# A nanobody against a bacteriocin immunity protein

The target is a bacteriocin immunity protein from Lacticaseibacillus, or possibly one domain of it. Such proteins protect bacteria from their own antimicrobial peptides.

Target sequence: MAVDEKQALIAKMLKLQHLFEPQTDEISQEVVVKIKQVVDRLAKKRIQGANIEPEVHPVSIFIRDRMLDHHYQITAEQRDALFDMEEAAQEIAKKFFISFPGISGPL

The site is mostly helical, with target N51, E53, P54 and H57 in one stretch and Q90 through P101, including F96, F97 and F100, in another. Target R46, Q48, A50, G105 and P106 lie in adjoining loops.

The binder is a 118-residue nanobody, numbered sequentially along the chain rather than by an antibody scheme.

Starting sequence: QVQLVESGGGLVQAGGSLRLSCAASGSVSSINVMGWYRQAPGKERELVAAIILVSGLTYYADSVKGRFTISRDNAKNTVYLQMNSLKPEDTAVYYCAARVRDTDATYWGQGTQVTVSS

Backbone model:
Amino acid sequence: MAVDEKQALIAKMLKLQHLFEPQTDEISQEVVVKIKQVVDRLAKKRIQGANIEPEVHPVSIFIRDRMLDHHYQITAEQRDALFDMEEAAQEIAKKFFISFPGISGPL
Amino acid sequence: QVQLVESGGGLVQAGGSLRLSCAASGSVSSINVMGWYRQAPGKERELVAAIILVSGLTYYADSVKGRFTISRDNAKNTVYLQMNSLKPEDTAVYYCAARVRDTDATYWGQGTQVTVSS
């Protein structure tokens, strides 16, 4: 159901969180903390449309930067869940762009 | 209130390149999305490319993917559209648009003509 896209995104974020929770290293635990904080913010009613992807983006950047700069390894399952979260957030943003009200502009 | 001024349009041969600029002024801190639309004579205005200013996430119409690049310079409150491999079908008036956070208001520039000759 299109009206539940934010809730579907939250479900994907919780799946990603669950995949990191068993790992006790500092980076994995910080991933869990960041995901929890973003899920809490997304639950707020003012976070809609074009404001959703910017809340999710920092989680992606944190994980990807650690993979590049700190030799952080993630499992294939964690990688797939990361892609699913990113795709869901981007699809919400894309639908906002497509419905962007430009057809009735001042010209 | 937000004012948008486009520049960089002109006449170019097919296969050529142009770079459009859109400078924003006024209440610029409230803008969350900027984009480029185009309208050819007798056709509907269409979204070409857009960018979320905070994250840098971009959108492109299928017809321009791989050829056009939207980018931003936050220090100048300016977005750019780099148009490469231009085709006669790209001939249109290009309009900069901005959407302000917390409203549905869209602000438009005056438009800049792009003409691609074969």

All structures and binding outcomes here are computed, and none has been measured. Each variant is built on and compared with the baseline, the best design so far. In a swap, the position always belongs to the binder.

## CDR3 and CDR2

We begin with V100L, which lengthens a hydrophobic side chain in CDR3. The starting design has no reliable placement on the target, so we cannot say what the valine touches. The predicted outcome is no real change in binding. The variant is just as hard to place, and the baseline stays.

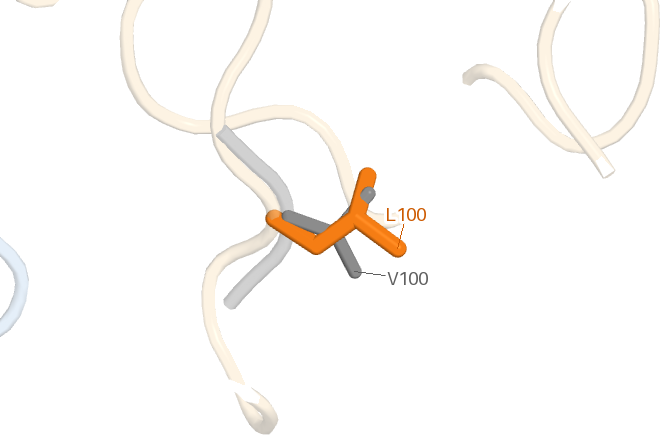
V100L, with the old binder laid onto the new pose and no target residue near enough to draw; close-ups show old side chains in gray, new ones in orange and target residues in blue. The close-ups each come from a single predicted structure, whose polar contacts are dashed; the text goes by what most predictions agree on, which may be fewer bonds.

A50F + I52Q puts an aromatic ring and a polar amide into CDR2, again at positions with no assignable partners. With this pair, the modelled association seems to deteriorate. No dependable pose emerges to explain why, and both swaps are dropped.

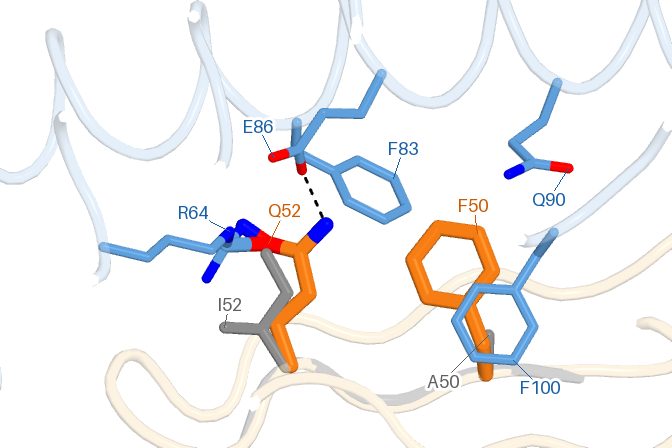
A50F + I52Q, with the old binder laid onto the new pose, near target R64, F83, E86, Q90 and F100.

Y59S + R99L shrinks a CDR2 tyrosine and replaces a CDR3 charge with a hydrocarbon, neither old residue having known contacts. This variant is predicted to bind better and becomes the baseline. A credible pose appears, with binder S59 against target F97 and binder L99 against target N51 and F100. Serine may make room for F97, while leucine may suit a largely nonpolar surface, but we cannot divide the credit.

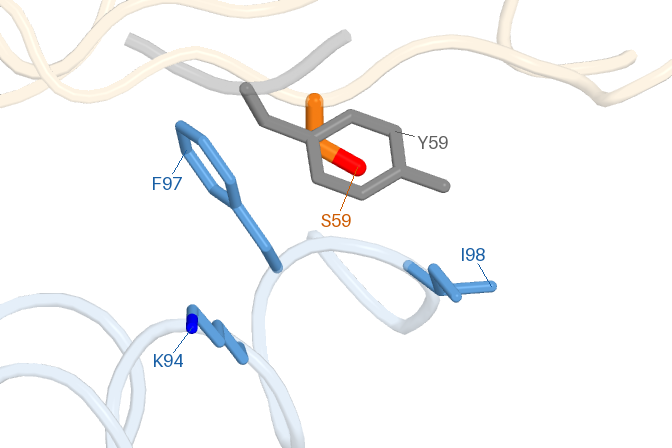
Y59S beside target K94, F97 and I98.

## The loops facing target N51 to H57

In S55M + L99I, the CDR2 serine being replaced hydrogen-bonds to target E53 and rests against H57, while the leucine contacts target N51 and F100. Built into the baseline, the pair greatly loosens predicted binding, and the pose becomes uncertain. Methionine lacks the hydroxyl for E53, and isoleucine branches closer to the backbone than leucine. Either could be responsible.

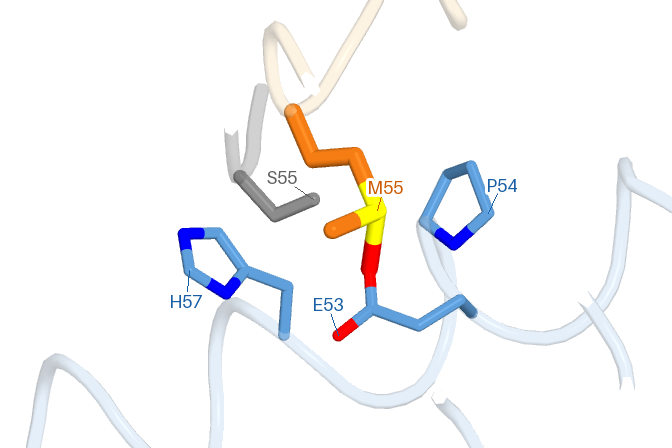
S55M beside target E53, P54 and H57.

N32G removes a CDR1 side chain from a residue that hydrogen-bonds to target N51 and lies against target P54. The outcome is a predicted loss of binding, and the binder no longer has a clear placement. Glycine offers neither an amide nor much surface, and it probably makes the loop more flexible too.

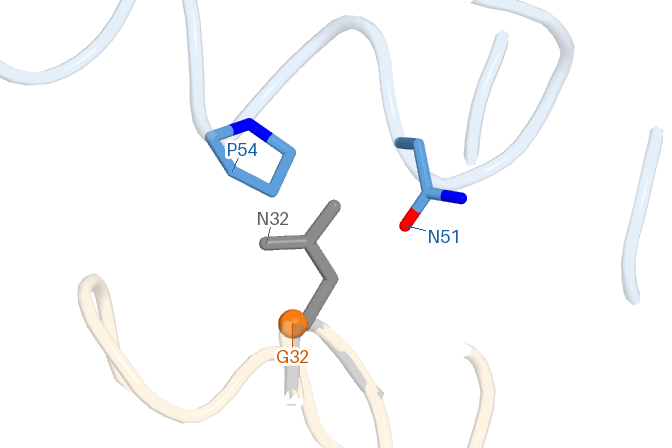
N32G beside target N51 and P54.

G35H + R101P changes a CDR1 glycine with no persistent target contact and a CDR3 arginine that forms a salt bridge with target E55. The computed association deteriorates sharply, leaving no trustworthy pose. Proline removes the charge and constrains the backbone, while histidine adds bulk where there was none, so the cause remains open.

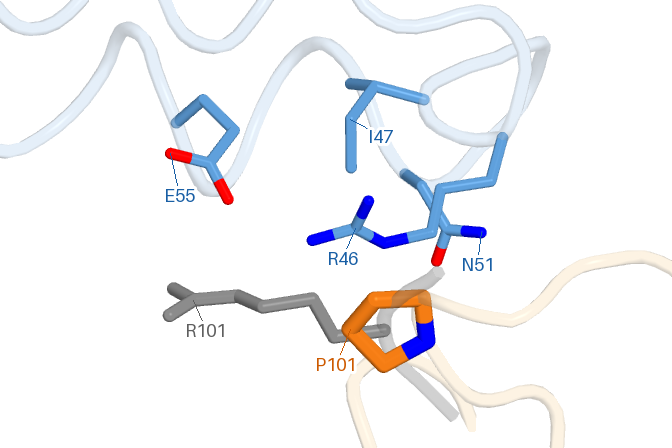
R101P with target R46, I47, N51 and E55.

S55D + L99R puts charges in place of the serine at target E53 and H57 and the leucine at target N51 and F100. The prediction is that it binds much worse, and the placement dissolves. Aspartate would face the like charge of E53, and arginine restores the residue of the unplaced starting design. Both are plausible liabilities.

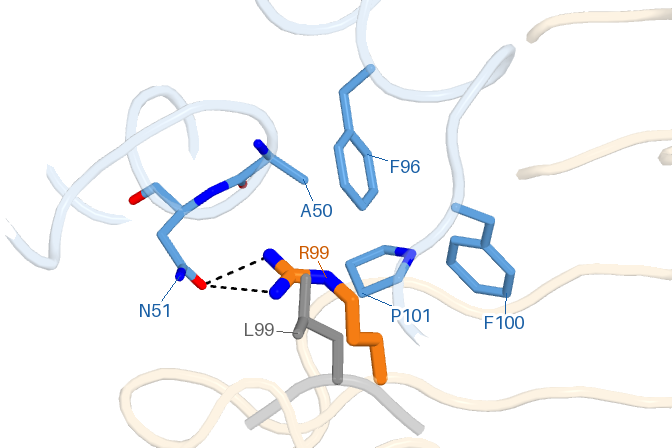
L99R with target A50, N51, F96, F100 and P101.

I52T alters a CDR2 isoleucine that bridges the two helical stretches, touching target E53, P54 and F97. This swap loosens predicted binding, and the model no longer settles on a pose. Threonine keeps the branching but is shorter and more polar, so it probably fills the space between the target's proline and phenylalanine less well.

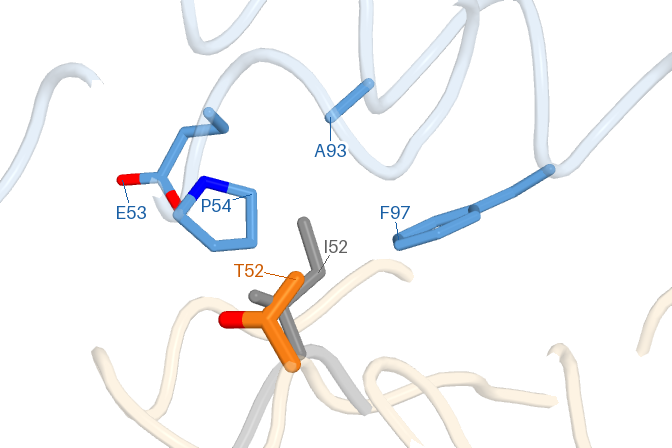
I52T with target E53, P54, A93 and F97.

## Along the target stretch from Q90 to P101

T106Y replaces a CDR3 threonine that hydrogen-bonds to the backbone of target P101. The computed outcome is no real change in binding. The tyrosine leans on target F100 instead, and binder W108 loses its contact with target L107. Gains and losses may simply cancel, and the baseline keeps threonine.

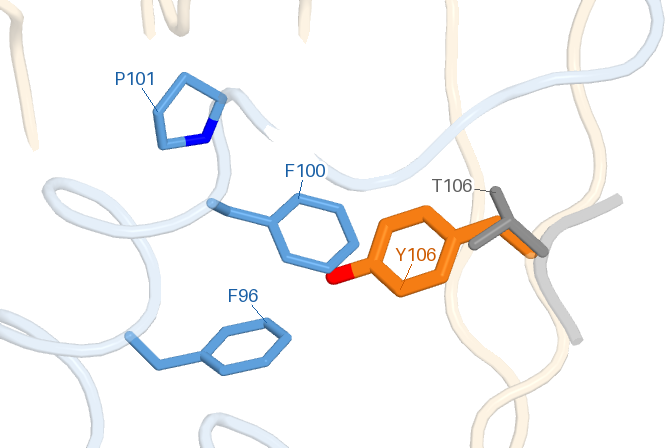
T106Y with target F96, F100 and P101.

L57F enlarges a CDR2 leucine that only grazes target Q90, A93 and F97. With it, the predicted association improves greatly, and this becomes the baseline. The phenylalanine lies against target Q90. Farther away, binder L99 gains contact with target F96, and binder T106 and W108 with target F100. A broad ring can cover a glutamine side chain well, and these distant gains suggest that it also helps seat the whole nanobody.

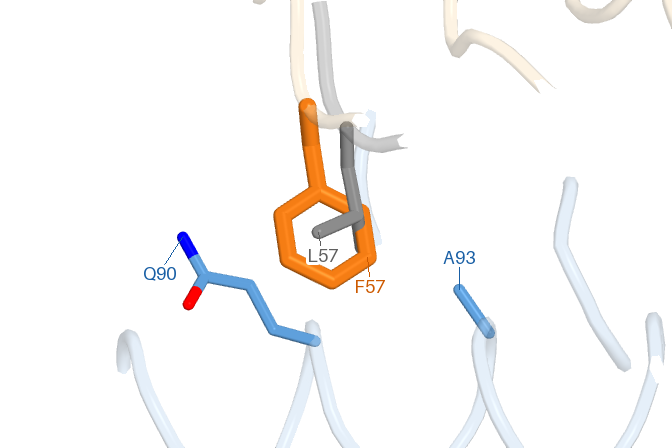
L57F beside target Q90 and A93.

I52Y + S59G enlarges the isoleucine touching target E53, P54 and F97 and strips the serine that also meets F97. This variant is predicted to bind much worse. The tyrosine does reach farther, adding target A50 and A93 and a hydrogen bond to the A93 backbone, but the glycine hardly reaches F97.

Binder V33 loses F97 as well, binder Y37 loses its hydrogen bond to the F97 backbone, and binder F57 slips from target Q90 to A93. Binder R101 forms a salt bridge with target E55 but nears the like charge of target R41. My reading is that the pair disturbs the seating around F97, which extra local contacts cannot repay.

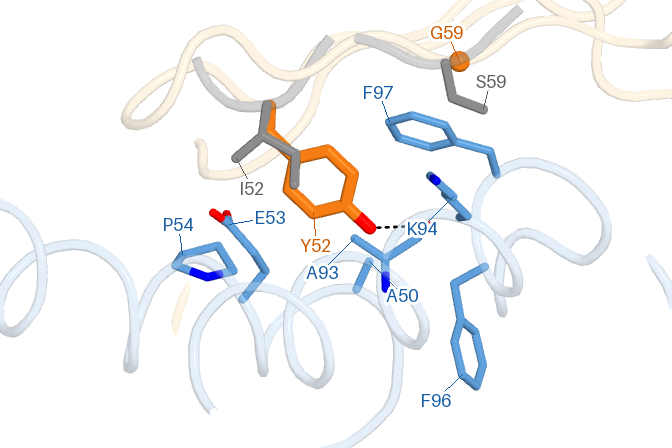
I52Y + S59G with target A50, E53, P54, A93, K94, F96 and F97.

## CDR1 and the CDR2 and CDR3 contacts

V28T adds a hydroxyl at a CDR1 position that has no lasting contact with the target. The swap preserves predicted binding. Threonine makes no regular contact either, as one might expect of a similarly shaped residue away from the interface, and it is not carried forward.

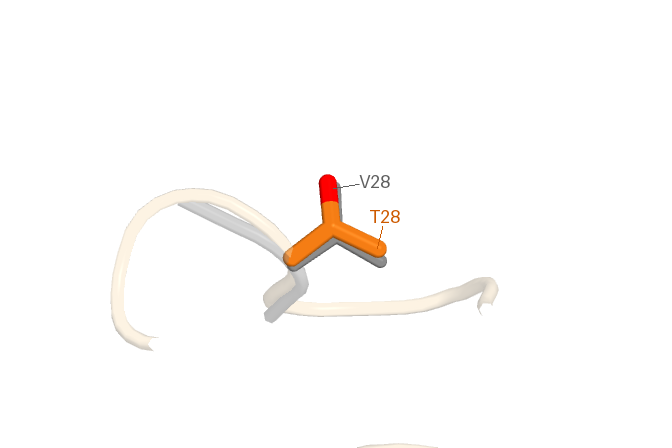
V28T, with no target residue near enough to draw.

V54Q + L99E makes two hydrophobic contacts polar: the CDR2 valine against target P54, and the leucine that now touches target A50, N51 and F96. The outcome is a large predicted loss of binding, with no convincing pose. Burying glutamate beside F96 would be costly, and glutamine may be a poor partner for a proline ring, but the two effects are not separated.

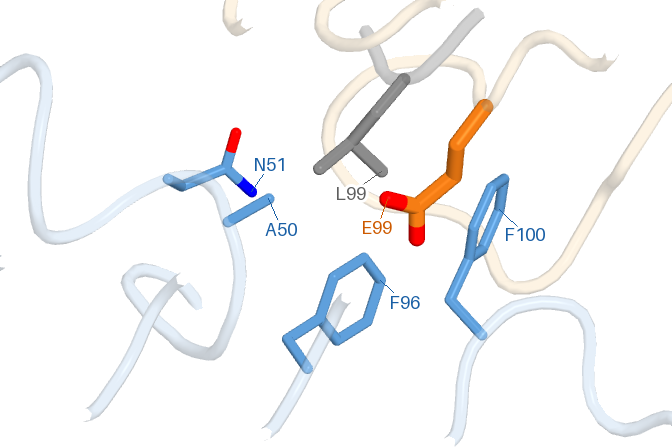
L99E with target A50, N51, F96 and F100.

S59L + L99Q enlarges the serine next to target F97 and puts an amide in place of the leucine at target A50, N51 and F96. The modelled association deteriorates badly, and the binder cannot be placed with assurance. Crowding at 59 and polarity at 99 are both reasonable suspects.

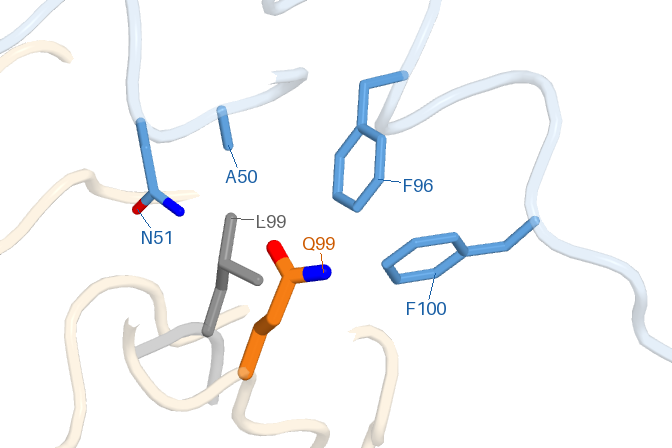
L99Q with target A50, N51, F96 and F100.

S59K changes only that serine beside target F97. This variant is expected to bind much worse, and it too lacks a defined pose. Here position 59 is responsible. A long, charged side chain probably fits poorly against F97, and nearby target K94 may repel it.

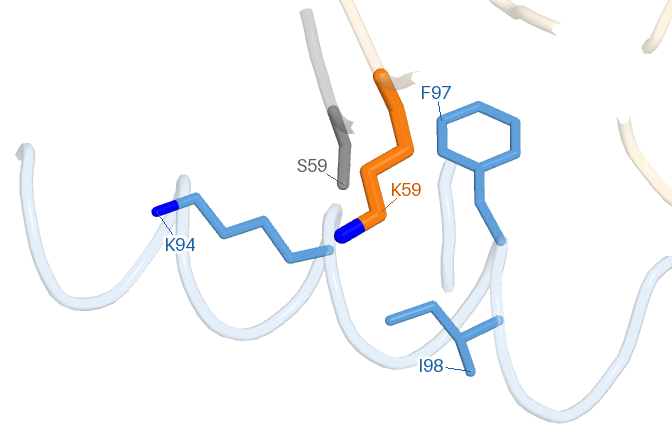
S59K beside target K94, F97 and I98.

## CDR3 and the tip of CDR2

L99F + Y107W enlarges two CDR3 residues, the leucine at target A50, N51 and F96 and a tyrosine with no consistent target contact. Together they greatly loosen predicted binding. The phenylalanine meets target F96 and F100 but gives up A50 and N51, and the tryptophan finds no partner.

Binder N32 also loses target P54, and binder V100 loses its backbone hydrogen bond to target N51, although a close approach of like charges between binder D102 and target E55 disappears. The ring at 99 may push the loop off N51, but an indirect effect of the tryptophan cannot be excluded.

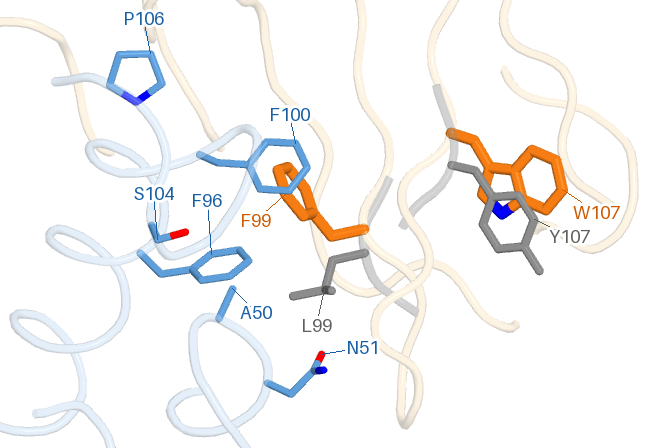
L99F + Y107W with target A50, N51, F96, F100, S104 and P106.

V100L comes up again, now on a baseline where the valine's backbone hydrogen-bonds to target N51. The predicted outcome is no real change in binding. Leucine keeps that bond, which needs no particular side chain, while binder D104 loses a hydrogen bond to target Q48 at little apparent cost. The baseline is unchanged.

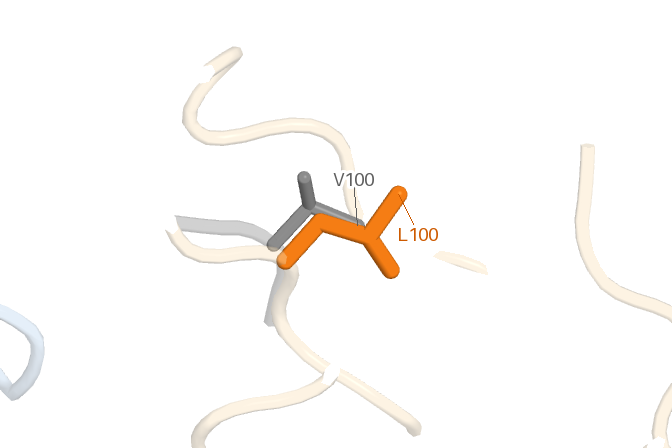
V100L, with no target residue near enough to draw.

D104L replaces the CDR3 aspartate that forms a salt bridge with target R46 and a hydrogen bond with target Q48. The predicted association deteriorates steeply. Leucine still touches Q48 but can make neither polar interaction. Since the Q48 bond seemed dispensable in the previous variant, the salt bridge is probably the greater loss.

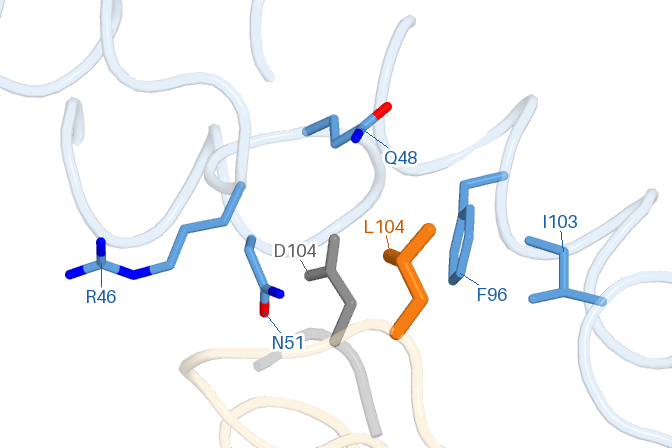
D104L with target R46, Q48, N51, F96 and I103.

V54P + V100L changes the CDR2 valine against target P54 and the CDR3 valine whose backbone bonds to target N51. This variant is predicted to bind better and becomes the baseline. Both contacts persist, now with binder P54 against target P54. V100L alone made little difference, which points toward the proline, though it is never tested separately. The contacts do not explain the gain, but proline may stiffen CDR2 in a suitable shape.

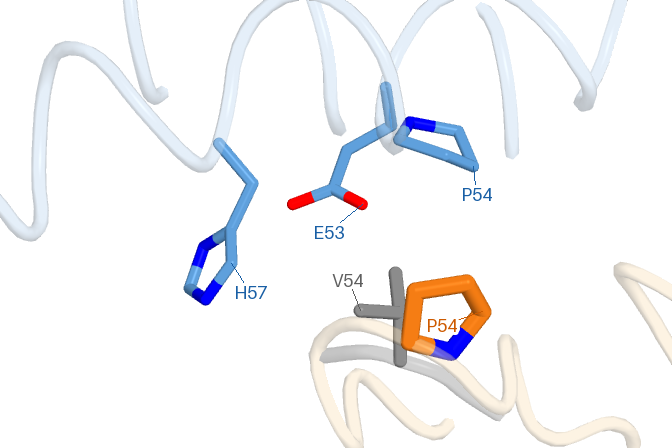
V54P beside target E53, P54 and H57.

## The assembled interface

The best design overall carries V54P + L57F + Y59S + R99L + V100L. It is predicted to bind far better than the start, and its modelled interface is well defined.

Final sequence: QVQLVESGGGLVQAGGSLRLSCAASGSVSSINVMGWYRQAPGKERELVAAIILPSGFTSYADSVKGRFTISRDNAKNTVYLQMNSLKPEDTAVYYCAALLRDTDATYWGQGTQVTVSS

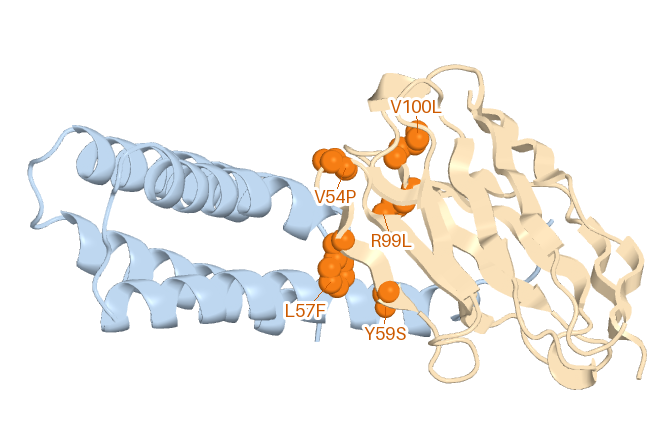
The whole final complex, with the target in pale blue, the binder in pale orange and side chains that differ from the start as orange spheres.

## What this target wants

The predictions favor a close fit around target F97, supplied by binder V33, L47, A50, I52 and S59, with binder Y37 bonding to its backbone. Position 52 does best with a medium-sized hydrophobe and 59 with small serine. An aromatic ring at 57, against target Q90 and K94, gives the clearest predicted gain from a single swap.

At target A50, N51 and F96, the models favor leucine at binder 99. Every variant that replaces it fares much worse, though each carries a second swap. Binder T106 and W108 cover target F100, and the framework's R45 and Y95 meet target P106.

Around this core, the predictions favor specific polar partners: binder N32 and the backbone at 100 and 103 for target N51, binder S55 for target E53, and an acid at 104 for target R46. A compact nonpolar residue at 54, preferably proline, suits target P54. Positions 28, 100 and 106 tolerate the swaps tried.

The predictions argue against lysine at 59, a smaller polar residue at 52, and removing the amide at 32 or the charge at 104. Less certainly, they also disfavor charge, polarity or extra bulk at 99, and new contacts that come at the expense of those around target F97 and N51.